Student: The target is the ribosomal silencing factor RsfS from Actinomycetota: MTEPQSLQQSTLERSTQPVREGGGVDDPHALALAIAKVADDLKAQDIVILSVADAVGYADYFVLATGNTDRQTKAVHDNVLKTIKDDERIIPKRVEGVTEATWILMDYLDVVLHVFTPDARDFYRLDRLYGDVPRESFGTPS

The starting design is this minibinder: MNEPKILLAKKKLAGDKSLELFQQGKKLEIKATLGEEILIFKFPGYRQAQTAIPAVQFNVTEFLDSEEQKEGLKKFLKVVFEEAKEVYKDQLQ

A model of the two together, with the target as the first chain:
């Protein structure tokens, strides 16, 4: 019977890896879903995953979410940062817009989270700009 | 105000329309004057600038009447992109 220790050691090495910035993840869609899940748990609304690989040159997915206030957008940022670091061992390459919190961008390279207040969501219109890309809604109540 | 607002580029379009790019610290701002409408787009980082530029084109084009105005917008946004690369060059590594 071949000893499984080499496979276990490879698995354990991966599970004990330090945090890293995103990029080249095995399953970018799974990362997008994990991010969307955190936003949904914090009651962000209008959560949409856009498949943007053919539309932009720097990411596979955008995740769009709306927080009703700048405090809620900050809470989404804080909890995505913590949860994705804890669960996936990934931190974003960059975070932009946290100070004003009307549009927060968290760049995980393969996936980019955009958290808007409602007025900012309507102003930038990323949903319409990328109206032709494949998309899915997350956590949509009626 | 501790940081001055600096005009980096301006493009006048026909029909009382203009486009201006300002820098204030590490923030960039595009001000589009489109007759009586004024649209202001702010972004404090490189990736937001990359995202905002197509959004500016998409949103501002609705106020443009001619191909000359649309071409002027495209030229202005190319300048915005090059300025953003310089302003945020430490974020490109």
């Amino acid at each position: 019977m071949t000893e499984p220790q080499s496979l276990q050691q490879s698995t354990l090495e991966r599970s004990t890896q330090p945090v890293r910035e995103g990029g080249g993840v095995d399953d970018p869609h799974a990362l997008a879903l994990a991010i969307a899940k955190v936003a949904d748990d914090l009651k962000a609304q209008d959560i949409v995953i856009l498949s943007v690989a053919d539309a932009v040159g720097y990411a596979d997915y955008f995740v769009l979410a709306t927080g009703n206030t700048d405090r809620q957008t900050k809470a989404v940022h804080d909890n995505v940062l913590k949860t994705i670091k804890d669960d996936e061992r990934i931190i974003p390459k960059r975070v932009e817009g946290v100070t004003e919190a009307t549009w927060i961008l968290m760049d995980y390279l393969d996936v980019v989270l955009h958290v808007f207040t409602p007025d900012a969501r309507d102003f930038y219109r990323l949903d319409r700009l990328y109206g032709d890309v494949p998309r899915e809604s997350f956590g949509t109540p009626s | 105000m501790n940081e001055p607002k600096i005009l980096l580029a301006k493009k006048k379009l026909a029909g009382d329309k203009s486009l201006e790019l300002f820098q204030q610290g590490k923030k960039l701002e595009i001000k589009a004057t489109l007759g009586e409408e004024i649209l202001i787009f702010k972004f404090p980082g490189y990736r937001q600038a990359q995202t905002a530029i197509p959004a500016v084109q998409f949103n501002v084009t609705e106020f443009l009447d001619s191909e000359e105005q649309k071409e002027g917008l495209k030229k202005f946004l190319k300048v915005v992109f090059e300025e953003a690369k310089e302003v945020y060059k430490d974020q490109l590594q």

Tutor: Every structure and outcome here comes from computational prediction, with nothing measured in a lab.

Student: Is the mutant with K42R and R47Y predicted to bind less well than the starting design, our first template?

Tutor: Yes, weaker binding is predicted, so the template stays. On the binder's fourth strand, R42 keeps the backbone hydrogen bond to target Y124. In its first helix, Y47 hydrogen-bonds to target R94 but gives up arginine's salt bridge with target D107 and its contact with Y58. Binder Q50 and Q91 also lose their contacts. The missing salt bridge is a plausible cause, though this mutant cannot separate the two substitutions.

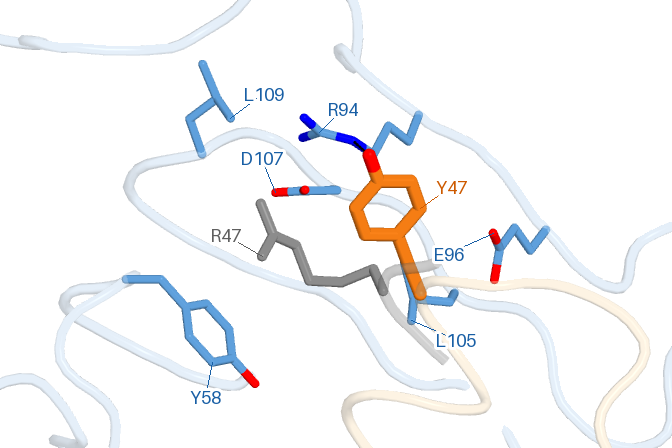
R47Y near target Y58, R94, E96 and D107, with the old side chain gray, the new one orange and target residues blue. The close-ups each come from a single predicted structure, whose polar contacts are dashed; some don't hold up in repeat predictions, and the text doesn't count them.

Student: What's the predicted binding outcome of Q50F?

Tutor: A reduction. Q50, in the binder's first helix, rests against target Y58, whereas phenylalanine finds no steady partner. Binder F41 also slips off target Y124. A nearby tyrosine apparently does not guarantee that a new ring can stack against it.

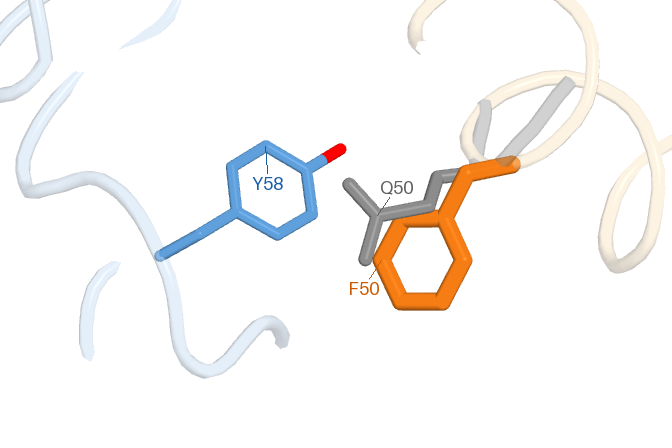
Q50F beside target Y58.

Student: Is the E62S mutant predicted to be a stronger binder than the template?

Tutor: No, about equivalent, and it is not kept. Serine in this first-helix position cannot form glutamate's salt bridge with target R125, and binder N59 loses its hydrogen bond to the same arginine. These links seem dispensable, perhaps because water competes well for such polar groups.

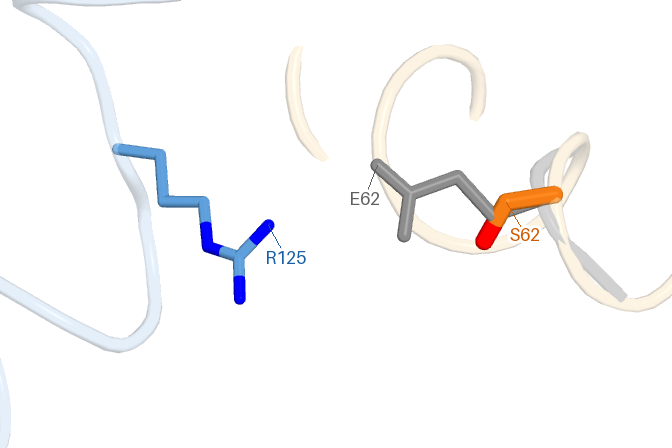
E62S beside target R125.

Student: Would G45E be expected to make a stronger or a weaker candidate for binding?

Tutor: Much weaker, the prediction suggests. G45 lies in the loop just before the binder's first helix and only grazes target E96. Glutamate gains a hydrogen bond to the backbone of target G97, but presses its negative charge against E96, while binder F41 loses touch with target Y124. Repulsion is a likely cause, and the loop may also need glycine's flexibility.

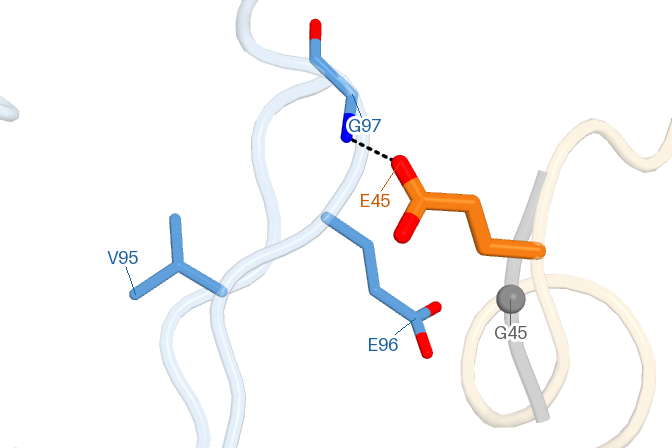
G45E near target V95, E96 and G97.

Student: Claim: the mutant with K12T and N59Q is predicted to be a better binder than the template. Agree or disagree?

Tutor: Agree, it is predicted to bind better, and it becomes the template. Position 12, on the binder's first strand, has no steady target contact with either residue. In the first helix, Q59 keeps the hydrogen bond to the backbone of target F123 but drops the one to R125, and binder E62 loses its salt bridge. These contacts don't explain the gain, and this mutant alone cannot assign it to either substitution.

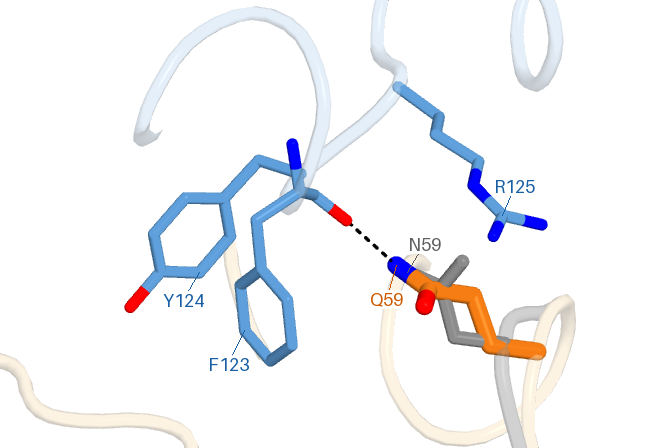
N59Q near target F123, Y124 and R125.

Student: True or false: R47I would outperform the template in predicted binding.

Tutor: False, it is expected to underperform badly. Isoleucine keeps the backbone hydrogen bond to target E96 and nestles against R94, E96 and L105, but loses target Y58 and the D107 salt bridge. Tyrosine at this position loses the same partners. Arginine's reach and charge therefore seem to be worth the cost of sitting near the positive target R94.

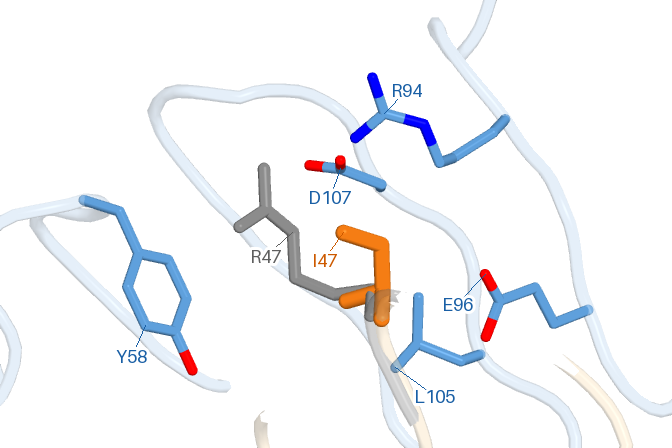
R47I among target Y58, R94, E96, L105 and D107.

Student: Is L39I expected to bind less well than the template?

Tutor: Yes, weaker binding is expected. Either side chain on the binder's fourth strand touches target F123. Binder T51 gains a hydrogen bond to target Y58, but binder F41 loses Y124. Isoleucine branches closer to the backbone, which might nudge the neighboring ring out of place.

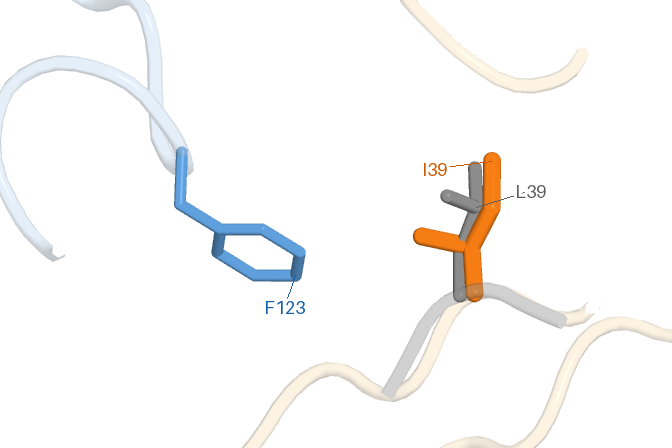
L39I beside target F123.

Student: What happens to predicted binding with T51D?

Tutor: It falls sharply. T51, in the binder's first helix, fits against target W103, H114 and L126. Aspartate hydrogen-bonds to target Y58 and H114 but loses W103 and L126, and binder Q50 comes away from Y58. The new bonds probably cannot repay the cost of putting a charge into this largely nonpolar pocket.

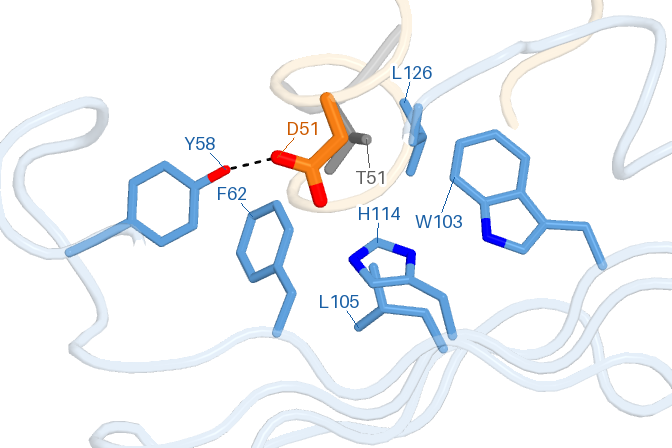
T51D among target Y58, W103, H114 and L126.

Student: Is the L8K mutant expected to be a stronger binder than the template?

Tutor: Yes, it is predicted to be stronger, and it is the new template. Neither residue at this spot on the binder's first strand makes steady contact with the target. Elsewhere, binder E62 regains its salt bridge with target R125 and binder Q93 meets target K93, while binder K27 loses its salt bridge with target E100. Any effect is presumably indirect, and the contacts leave its cause unclear.

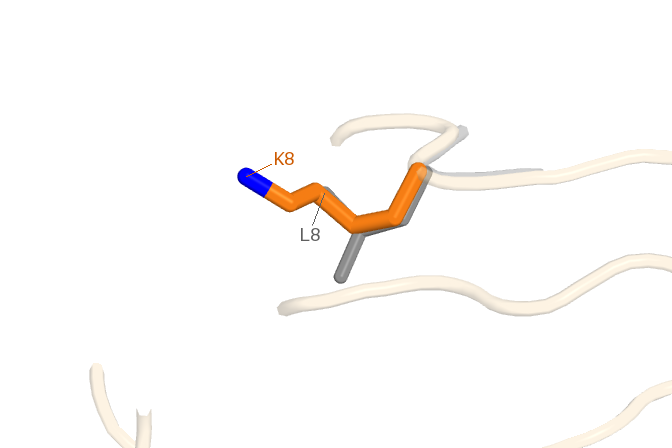
L8K, with no target residue close enough to be drawn.

Student: Would E62K be a stronger or a weaker candidate?

Tutor: Weaker, going by the prediction. Lysine replaces the salt bridge to target R125 with a positive charge beside that arginine, and binder Q93 loses target K93. Since serine is tolerated here in an earlier template, repulsion seems a better explanation than the missing bridge alone.

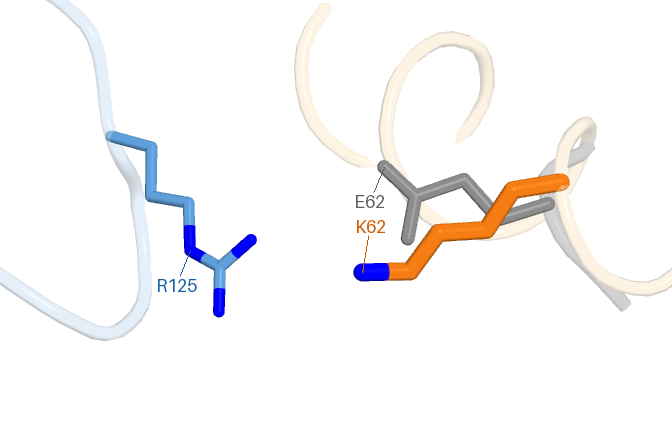
E62K beside target R125.

Student: Claim: Q93S is predicted to bind better than the template. Agree or disagree?

Tutor: Disagree; predicted binding is about equal, so Q93 stays. This last residue of the binder lies against target K93, which the shorter serine only brushes. That contact at the chain's end seems to contribute little.

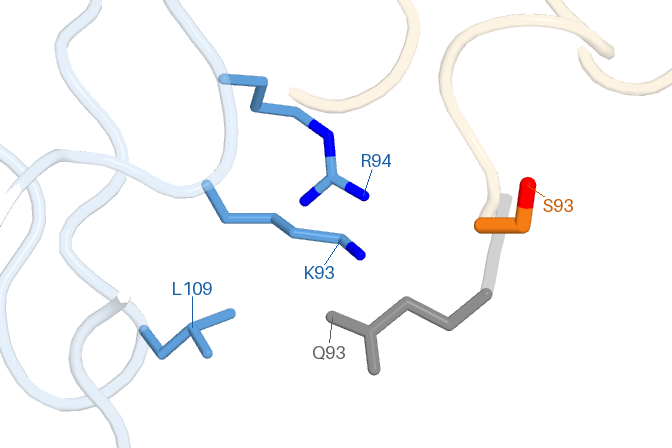
Q93S near target K93, R94 and L109.

Student: True or false: the mutant with F41L and Q93E would outperform the template.

Tutor: False, it is predicted to fall far short. On the binder's fourth strand, L41 still touches target F123 and Y124, and binder E93 gains a salt bridge with target K93. The contacts show no obvious defect. Leucine may fit those aromatic residues less fully than phenylalanine does, and position 93 tolerates serine, so F41L is the likelier suspect. Neither substitution is tested alone, however.

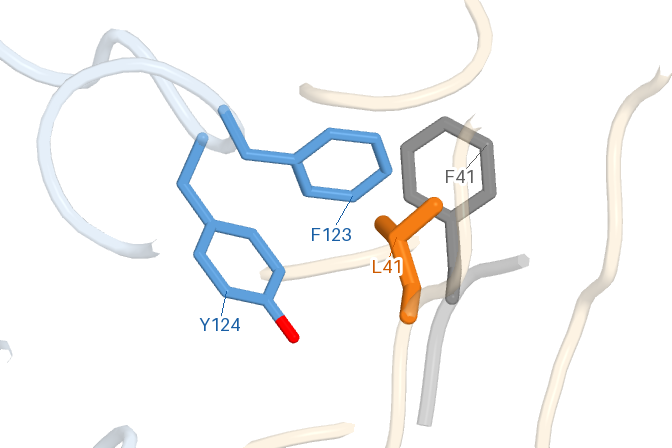
F41L beside target F123 and Y124.

Student: Would Q59N be predicted to bind less well than the template?

Tutor: Yes, the prediction is for weaker binding. Both amides hydrogen-bond to the backbone of target F123, but in this template glutamine also leans on target R125, and the shorter asparagine does not. This reversal isolates position 59, suggesting that glutamine's extra length contributes to the earlier gain with K12T and N59Q.

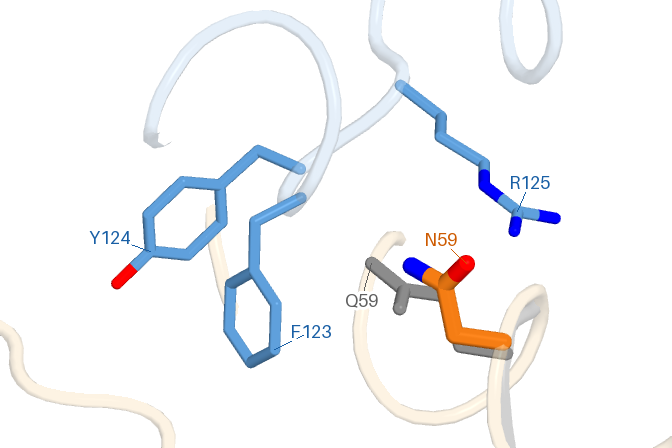
Q59N near target F123, Y124 and R125.

Student: What's the predicted binding outcome of P44V?

Tutor: An improvement, so this mutant becomes the template. In the loop before the binder's first helix, proline and valine alike only skim target G97. Binder L39 loses target F123, and binder E62 loses its bridge to R125, so the contacts don't account for the gain. Removing proline's rigid ring may let the loop settle more comfortably.

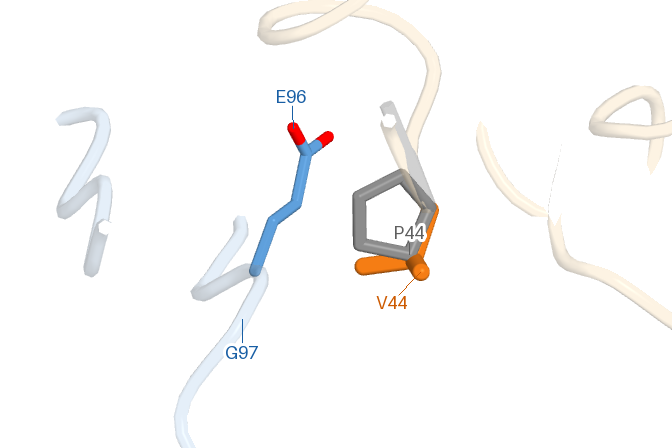
P44V near target E96 and G97.

Student: Is K42P predicted to be a stronger binder than the template?

Tutor: No, equivalent, and K42 is retained. This binder position hydrogen-bonds to target Y124 through its backbone, and the bond survives. Proline has no backbone NH to donate, so the link presumably uses the carbonyl oxygen, with little need for the lysine side chain.

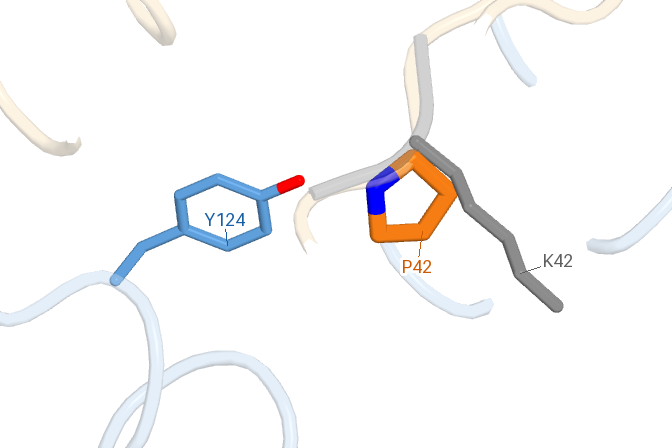
K42P beside target Y124.

Student: Would M1Q be a stronger or a weaker candidate?

Tutor: Neither; it looks equivalent in the prediction, and the template is unchanged. The binder's first residue has no steady target contact as methionine or glutamine, so the extra polarity probably has little to act on.

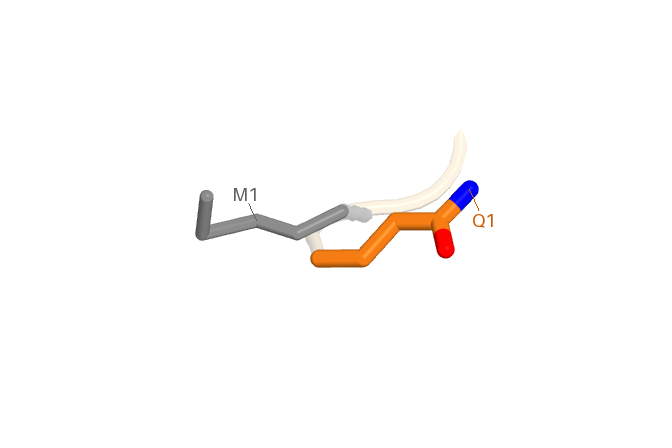
M1Q, with no target residue near enough to be shown.

Student: Claim: Q48F is expected to be a better binder than the template. Agree or disagree?

Tutor: Disagree; it is predicted to bind far worse. Q48, in the binder's first helix, lies against target E96, W103 and L105, and hydrogen-bonds to the backbone of W103. Phenylalanine keeps that packing and the backbone link to E96, and even reaches target G97, but it cannot make the bond to W103. Either that loss or the ring's bulk could be responsible.

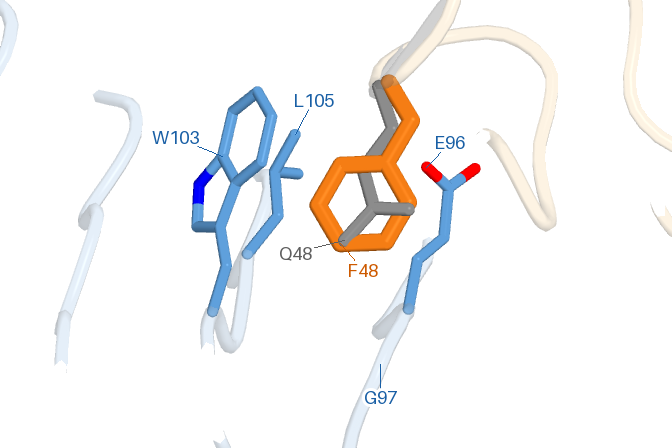
Q48F among target E96, G97, W103 and L105.

Student: True or false: Q48V would outperform the template.

Tutor: False, it too is expected to do far worse. Valine touches the same target residues as glutamine but again lacks the hydrogen bond to the W103 backbone. New contacts from binder T51 to target Y58 and binder A52 to target W103 don't compensate. With both a large and a small nonpolar residue faring poorly, the missing amide is the likeliest common cause.

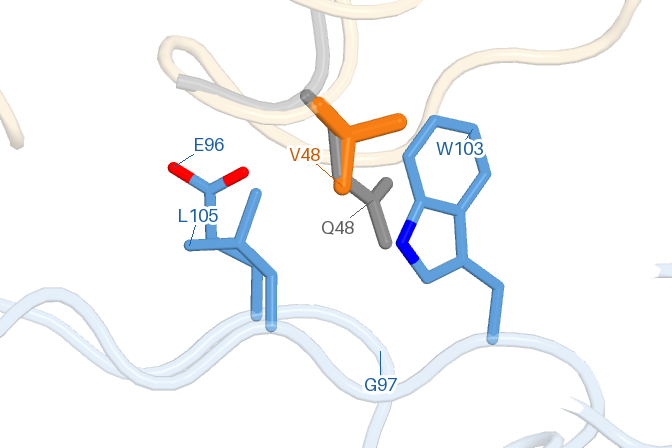
Q48V among target E96, G97, W103 and L105.

Student: Is A55S expected to bind less well than the template?

Tutor: No, comparable binding is predicted, and it is not adopted. A55, in the binder's first helix, makes only glancing contact with target Y124 and L129. Serine adds a hydrogen bond to the Y124 backbone, while binder A52 and Q59 pick up target W103 and R125, respectively. The new bond may merely offset the hydroxyl's lost bonds to water.

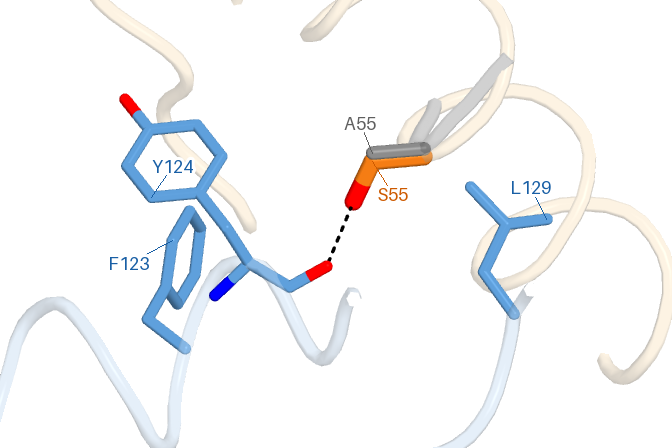
A55S near target F123, Y124 and L129.

Student: Which design is best overall?

Tutor: The template carrying L8K, K12T, P44V and N59Q. It is predicted to bind far better than the starting design, with a confidently modelled interface.

Its sequence is: MNEPKILKAKKTLAGDKSLELFQQGKKLEIKATLGEEILIFKFVGYRQAQTAIPAVQFQVTEFLDSEEQKEGLKKFLKVVFEEAKEVYKDQLQ

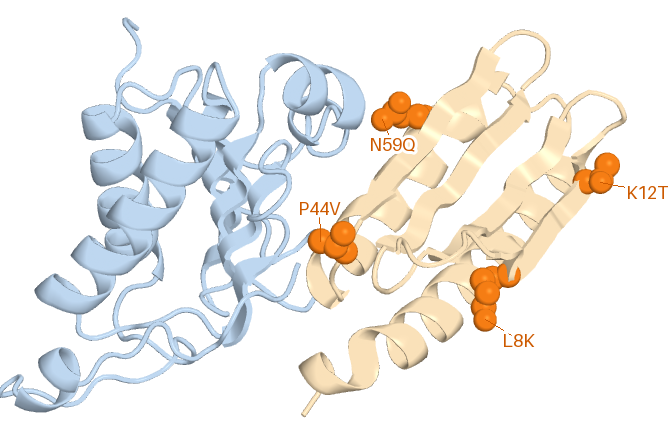
The final complex, with the target pale blue, the binder pale orange and side chains that differ from the start as orange spheres.

Student: What does this target want from a binder?

Tutor: The predictions favor a helix laid against the target's strands, with its backbone at binder positions 46 to 48 hydrogen-bonded to target E96. They favor arginine at 47 to reach target D107 and Y58, glutamine at 48 to bond with the W103 backbone, and a small, uncharged residue like threonine at 51 for the pocket of W103, H114 and L126. Glutamine is preferred to phenylalanine at 50, beside target Y58, and to asparagine at 59, by the backbone of target F123.

The modelled interface also uses binder F41 against target F123 and Y124, and binder F58 against target R128 and L129, though no mutant isolates the role of either. In the binder's loop, the predictions favor glycine at 45 and valine over proline at 44, and on the preceding strand, leucine over isoleucine at 39. Binder positions 1, 42, 55 and 93 each tolerate the single substitution tried.

The predictions argue against a negative charge beside target E96 or in the W103 pocket, a positive charge facing target R125, and nonpolar replacements for binder R47 or Q48, even ones that keep much of the packing.